Interviewer: The target is a DUF4286 domain-containing protein from Capnocytophaga, the site is a mostly helical patch on it, and the binder is a nanobody.

Target: MYVYNLTAVVEQSVLADWQEWFAAVYEPTLAAQEGLKVRVYKVLGAEEAQFAIHHEMSSTSDLQEFVKGQLQALVNQASKRFGEKVLFFGTTLHLNKEF

Starting binder: QVQLQESGGGLVQAGGSLRLSCTVSGRTSSNSAMGWFRQAAGKGREFVAAMDSDEKLKYHTDSVKGRFTISKDSAKNTMYLQMNSLKPEDTAVYYCAHWVLSLPITSEPVKLNWGQGTQVTVSS

Here is the predicted structure of the unmutated complex.
């Protein structure tokens, strides 16, 4: 199992607008994708609103294609709309052990 | 539940225009969005445009921005997609969709209600 974690750091001044964009564009776009599970976590204790968004797929090649394609398009749209007031950081993870 | 029916698709030459309609029936909430997705042959469905229930916020994917305009007529319960300056790469089945906004971001999953689709074919 492979996960692309996308962390979004959202300035309070755009948080409401970003959440509406996320619900109106990000969520439905990814809900239309087969073989993709998405989990959204709010990061606790951060000064600015932070969300860890996990994008899970069973194939690393499918995940890489998704990240370079559809996910990059969403990140680009957010960057054009919100500029530096929303920052994104990404990391690819492999489920190594579970107990 | 919400029911959606698209119309207005067809064959058009490059550079031409079409207006798609989506008639909405059933109960909708003020905390919802509607929009258009498209699916080209051999591709997944991609986001085209969306708006909230009040038409205060509209979103368009970059490849259609400036050419396509989403709108609605609340009296007729109809959403529109005005498509101008059409290109062959706009050829796809176009679906209207409705979903409830998960605000603030919550654990409840988004559920899309889809129409049946309408074909748009743009010839060169």
């Amino acid at each position: 199992m492979y996960v692309y974690n996308l962390t979004a750091v959202v300035e309070q001044s755009v948080l409401a607008d970003w959440q509406e964009w996320f619900a109106a564009v990000y969520e439905p776009t990814l809900a239309a994708q087969e073989g993709l599970k998405v989990r959204v976590y709010k990061v606790l204790g951060a000064e600015e609103a932070q969300f860890a968004i996990h994008h899970e797929m069973s194939s690393t090649s499918d995940l890489q294609e998704f990240v370079k394609g559809q996910l990059q398009a969403l990140v680009n749209q957010a960057s054009k709309r919100f500029g530096e007031k929303v920052l994104f950081f990404g990391t690819t993870l492999h489920l190594n052990k579970e107990f | 539940q919400v029911q959606l029916q698209e119309s207005g698709g067809g064959l058009v030459q490059a550079g031409g225009s079409l207006r798609l309609s989506c008639t909405v029936s059933g109960r909708t909430s003020s905390n919802s969005a509607m929009g258009w997705f498209r699916q080209a042959a051999g591709k997944g469905r991609e986001f085209v445009a969306a708006m909230d229930s009040d038409e205060k916020l509209k979103y368009h994917t970059d490849s259609v921005k400036g050419r396509f305009t989403i709108s609605k007529d609340s009296a007729k319960n109809t959403m529109y997609l005005q498509m101008n300056s059409l290109k062959p790469e706009d050829t796809a089945v176009y679906y209207c969709a409705h979903w409830v906004l998960s605000l603030p971001i919550t654990s409840e999953p988004v559920k899309l209600n889809w129409g049946q689709g309408t074909q748009v074919t743009v010839s060169s």

How do they meet?

Designer: Every structure and binding effect here is predicted, not measured. Numbering runs sequentially along each chain, without an antibody scheme. The binder's CDR2 and CDR3 loops and part of its framework cover the target's stretch from Q19 to Q33, which includes acidic E20 and E27, and reach its basic K80 and R81. Each step mutates the best design so far, the incumbent.

Interviewer: Is predicted binding lower or higher after Y59R and S102K?

Designer: Much lower, with no reliable placement of the binder. In CDR2, Y59 rests against target W21, A24, V25 and R81, whereas S102 in CDR3 only grazes the target. Putting a positive charge beside that arginine is a plausible cause, though the two mutations aren't separated.

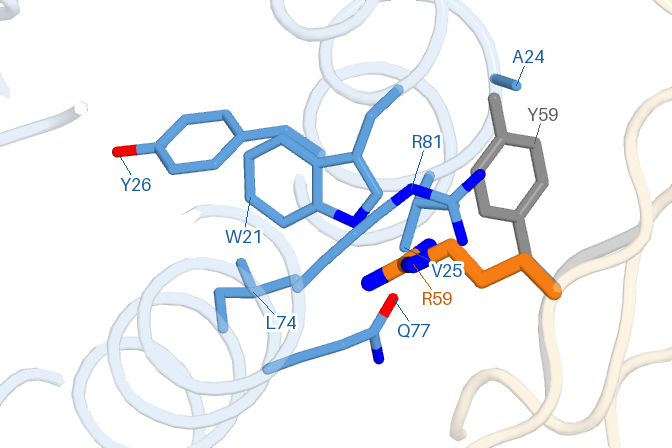
Y59R overlaid on the earlier pose near target W21, V25 and R81, with the old side chain gray, the new orange and target residues blue. Only one of the repeated predictions is pictured each time, with dashes for its possible hydrogen bonds; only those that persist from model to model count as bonds in the text.

Interviewer: Do Y59D and L101Y improve binding, or are they a liability?

Designer: A predicted liability. D59 hydrogen-bonds to target W21 and forms a salt bridge with target R81. In CDR3, Y101 keeps leucine's contacts and adds a hydrogen bond to target E20. These polar gains apparently cannot replace the packing of Y59's ring.

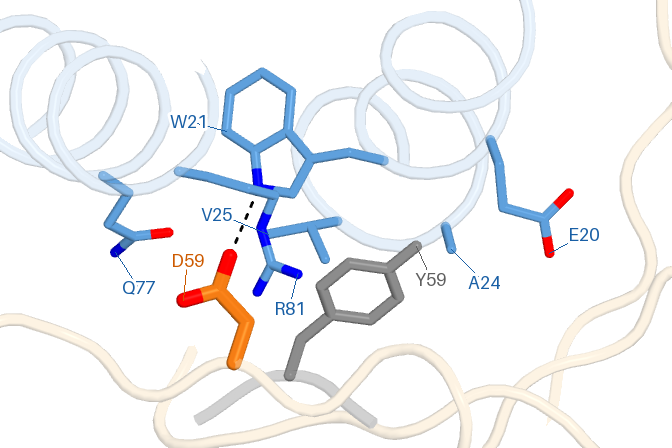
Y59D beside target W21, V25 and R81.

Interviewer: True or false: D52T, V100L and S102R would boost affinity.

Designer: True, predicted affinity rises, and this becomes the incumbent. Threonine removes a CDR2 negative charge beside target E20, probably relieving repulsion. In CDR3, L100 has no steady contact and R102 only brushes target A23, but either may contribute.

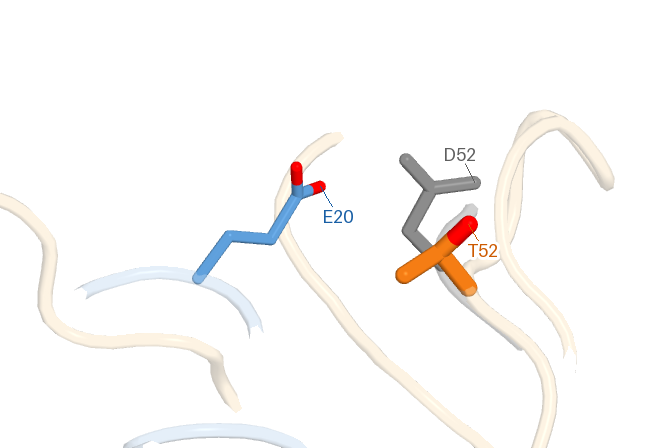
D52T beside target E20.

Interviewer: After A33V, V110N and L112Y, does the binder attach better?

Designer: No, it is predicted to attach far less well, without a dependable pose. In CDR3, V110 lies against target E27, and L112 against target P28, A31 and A32. Polarity or bulk may spoil that fit, while A33V in CDR1 could act indirectly.

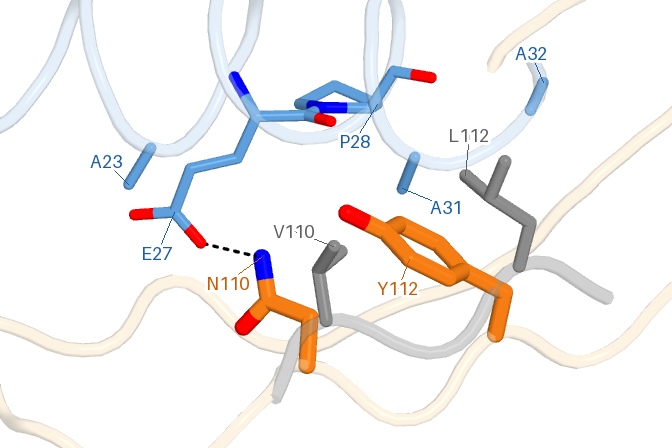
L112Y and V110N near target E27, P28, A31 and A32.

Interviewer: What would you expect A33L, R102N and L112I to do to binding?

Designer: Probably weaken it greatly; no convincing complex emerges. Isoleucine branches closer to the backbone than leucine and may fit poorly against target P28. Binder A33, which has no steady target contact, is also enlarged again, so the cause is uncertain.

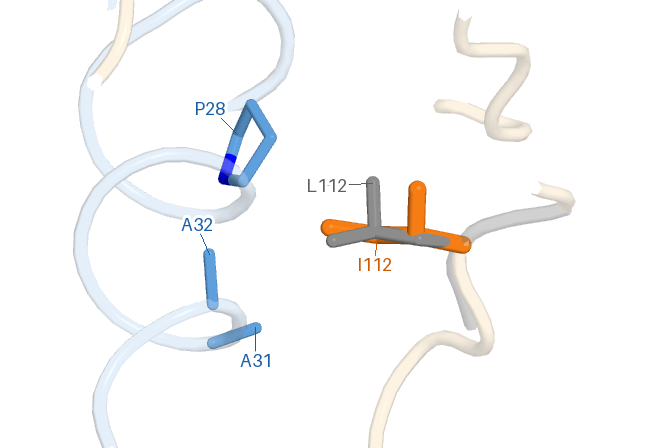
L112I overlaid on the earlier pose near target P28, A31 and A32.

Interviewer: Tag the Y59W, R102L and I105T variant: better, worse or tie.

Designer: Worse by far in the prediction, with the pose unresolved. Tryptophan may be too large for Y59's place, and threonine shrinks the hydrophobic side chain that CDR3's I105 sets against target W18, Q19, F22 and F51.

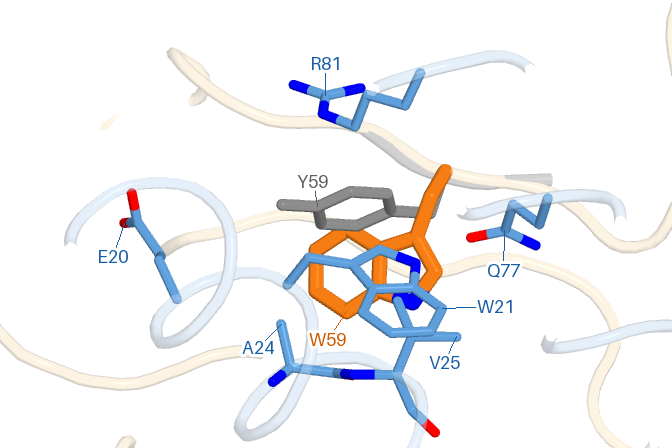
Y59W overlaid on the earlier pose near target W21, V25 and R81.

Interviewer: With Y59S and L101W, is binding lower or higher?

Designer: Lower, as modelled. S59 hydrogen-bonds to target Q77 but gives up the ring's packing, and framework F37 and F47 lose contacts too. W101 spreads over target E20, A23 and A24, apparently without compensating.

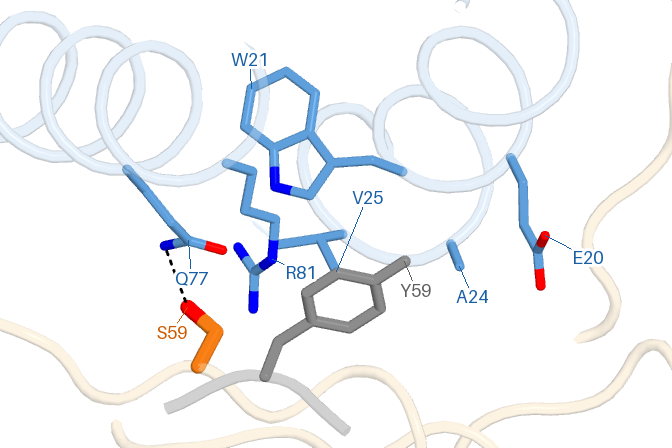
Y59S near target W21, Q77 and R81.

Interviewer: Are A33Y and V110N an improvement or a liability?

Designer: A large predicted liability, leaving no trustworthy pose. Asparagine may undo V110's packing against target E27, or tyrosine may crowd the binder's own loops.

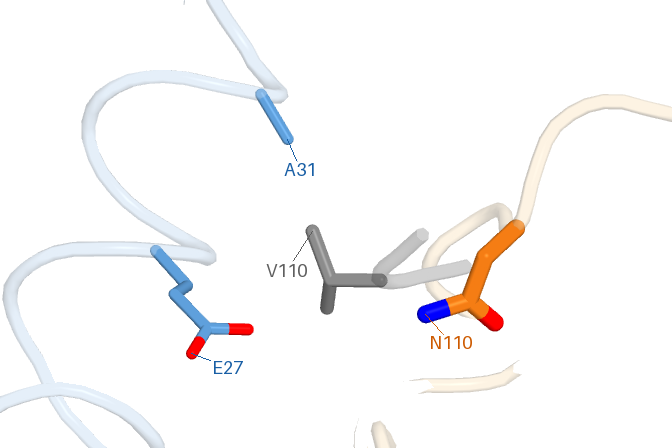
V110N overlaid on the earlier pose near target E27 and A31.

Interviewer: True or false: M34L and L57S would raise affinity.

Designer: True, computed affinity goes up, and both carry forward. In CDR2, L57 merely leans on target E20, whereas serine hydrogen-bonds to it, and Y59 now does too. A small hydroxyl group plausibly suits that carboxylate better. L34 in CDR1 makes no steady target contact.

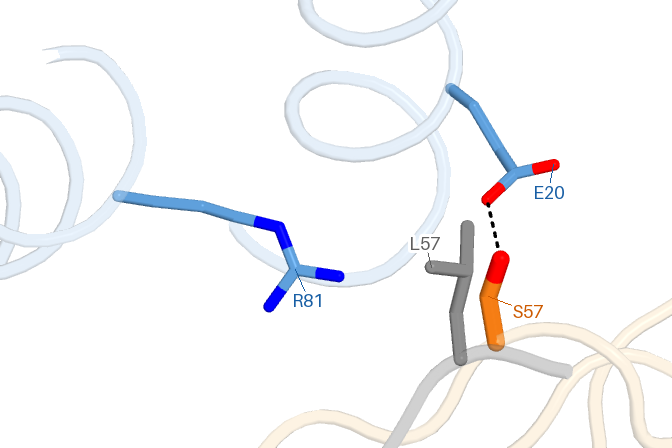
L57S near target E20 and R81.

Interviewer: Does the binder attach better with T52D, D54S and I105T?

Designer: No, less well in the prediction. D52 restores the like charge near target E20, and Y59 loses its hydrogen bond there. T105 loses isoleucine's packing and the backbone hydrogen bond to target Q19. Either could matter; position 54 has no steady contact before or after.

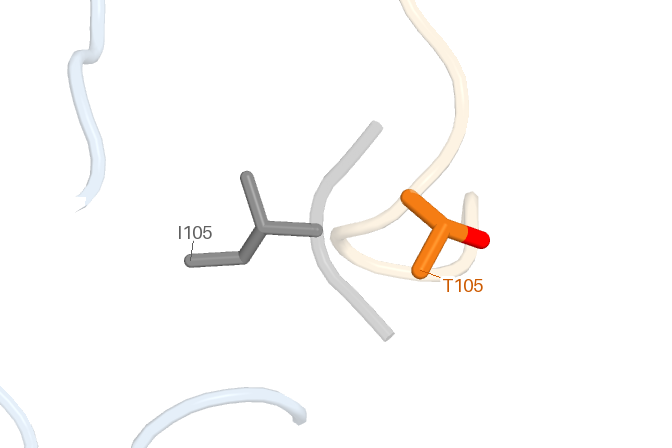
I105T, with the old binder overlaid on the new pose.

Interviewer: What effect do you expect from A50Y and S57Q?

Designer: Probably much weaker binding, with no reliable pose. A50 in CDR2 just reaches target A24, so tyrosine may lack room. Glutamine may also be too long to reproduce serine's bond to target E20.

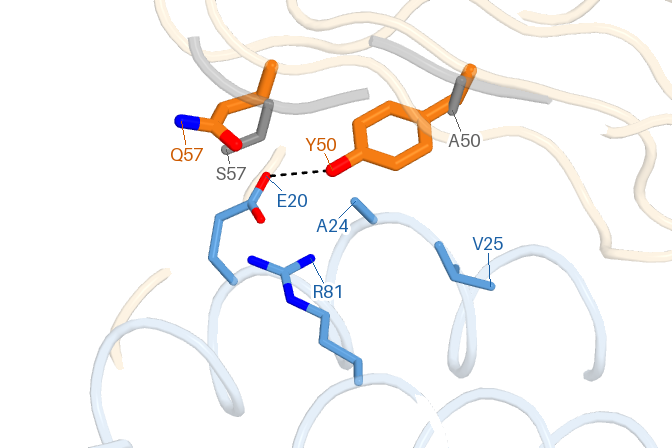
A50Y and S57Q near target E20, A24 and V25.

Interviewer: Better, worse or tie for D54N with S57L?

Designer: Worse, as computed. Leucine returns to packing against target E20, and the hydrogen bonds from binder positions 57 and 59 both disappear. N54 has no steady contact, which supports the inference that serine matters.

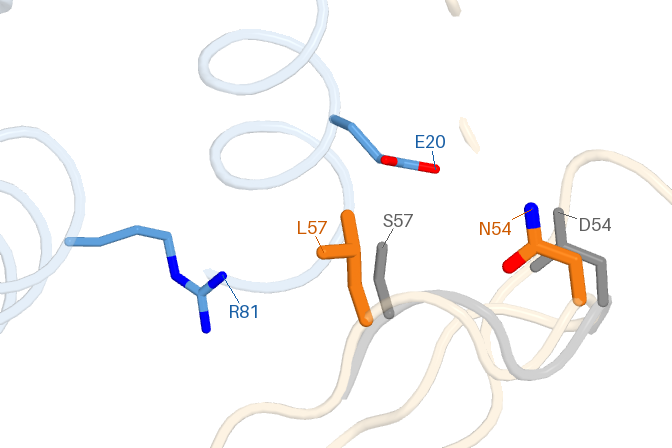
S57L and D54N near target E20 and R81.

Interviewer: Is binding lower or higher after S57N, Y59R and L101M?

Designer: Predicted binding is far lower, and the pose is uncertain. Both hydroxyl groups bonded to target E20 go, as does the leucine against target A23 and A24. Losing Y59's ring is again a likely contributor.

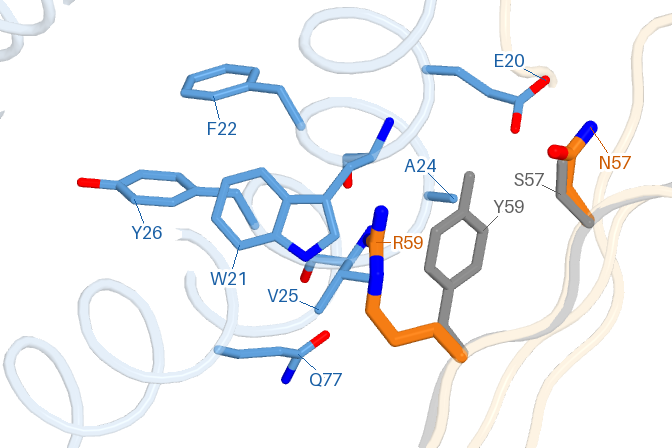
Y59R and S57N overlaid on the earlier pose near target E20, W21 and V25.

Interviewer: Do T28V and P104G help binding or hurt it?

Designer: They are predicted to help, giving a new incumbent. Neither V28 in CDR1 nor G104 in CDR3 steadily touches the target; the old proline skims target Q19. Glycine's flexibility may let CDR3 resettle: R102 gains a salt bridge with target E27 and V110 meets target A31, while I105 lets go of target W18 and Q19.

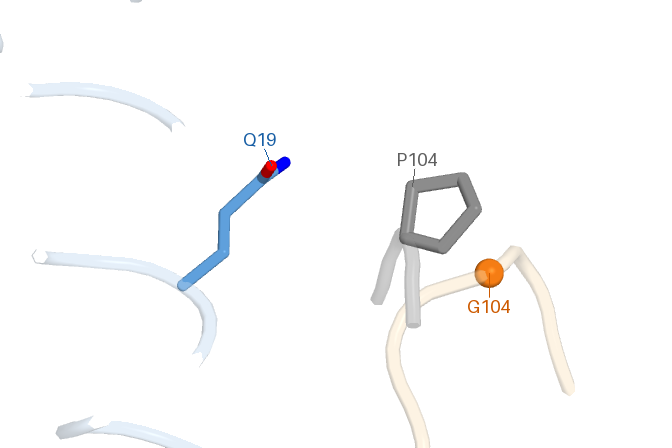
P104G near target Q19.

Interviewer: True or false: I105P and V110L would boost affinity.

Designer: False; predicted affinity stays level, so the incumbent stays. Position 105 now lacks steady contact with either side chain. L110 adds target E27 and P28 to valine's contact with target A31, without evident benefit.

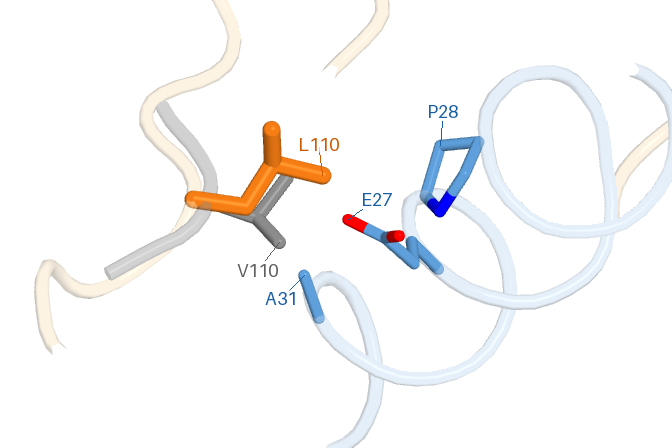
V110L beside target E27, P28 and A31.

Interviewer: After W99M and L103Q, does it attach better?

Designer: No, far less well, as modelled. In CDR3, methionine keeps tryptophan's packing against target A24 and P28 but cannot donate its hydrogen bond to the backbone of target A23. Q103 loses only glancing contacts, so W99M seems the likelier cause.

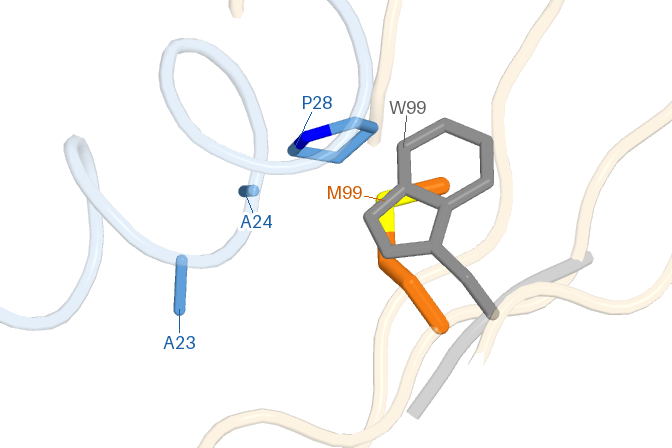
W99M beside target A23, A24 and P28.

Interviewer: What should S53W, E55G and V110L do to binding strength?

Designer: Probably nothing; the prediction is about level, and they aren't kept. Neither CDR2 position engages the target. L110 again broadens its packing, and L112 gains target A31 and A32, so the contacts don't explain the tie.

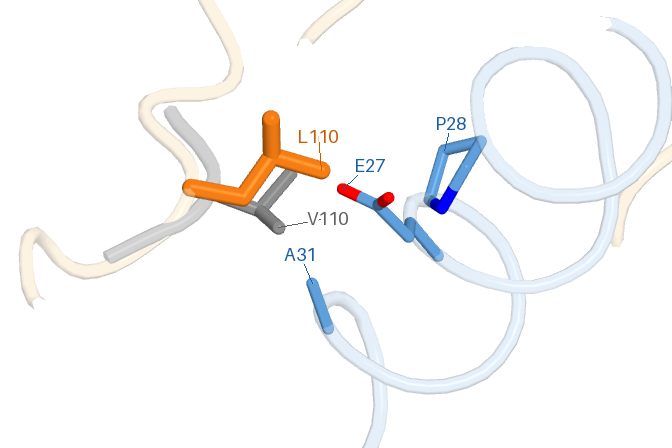
V110L with target E27, P28 and A31.

Interviewer: Tag E55G with I105P: better, worse or tie.

Designer: A predicted tie, leaving the incumbent in place. Neither position holds the target steadily before or after, which may explain the tolerance.

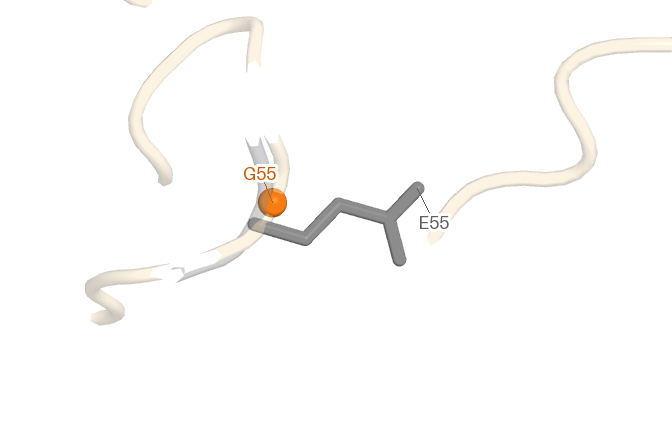
A close-up of E55G.

Interviewer: Which design is best overall?

Designer: The one carrying T28V, M34L, D52T, L57S, V100L, S102R and P104G. It is predicted to bind far better than the start, with a confidently modelled interface.

Final binder: QVQLQESGGGLVQAGGSLRLSCTVSGRVSSNSALGWFRQAAGKGREFVAAMTSDEKSKYHTDSVKGRFTISKDSAKNTMYLQMNSLKPEDTAVYYCAHWLLRLGITSEPVKLNWGQGTQVTVSS

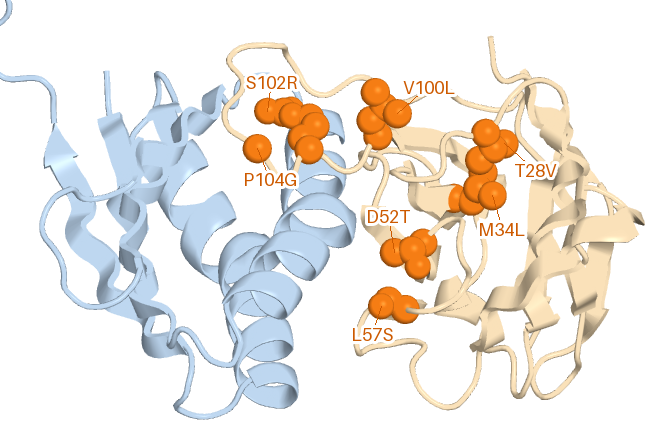
The whole final complex, with the target pale blue, the binder pale orange and side chains that differ from the start as orange spheres.

Interviewer: What does this target want from a binder?

Designer: The predictions favor two aromatics that also hydrogen-bond: Y59 against target W21, A24, V25 and R81, and W99 against target A23, A24 and P28. Near target E20 they favor small, neutral, polar residues, T52 and S57. Complementary charges flank the patch, with R102 meeting target E27, perhaps helped by G104, and framework D62 meeting target K80. The binder's hydrophobic F37, F47, L101, V110 and L112 cover the helical surface.

They disfavor variants that replace Y59, W99 or L112, put an acid at binder position 52 or asparagine at 110, or enlarge binder A33 or A50. Because the mutations come in groups, each of these preferences remains an inference.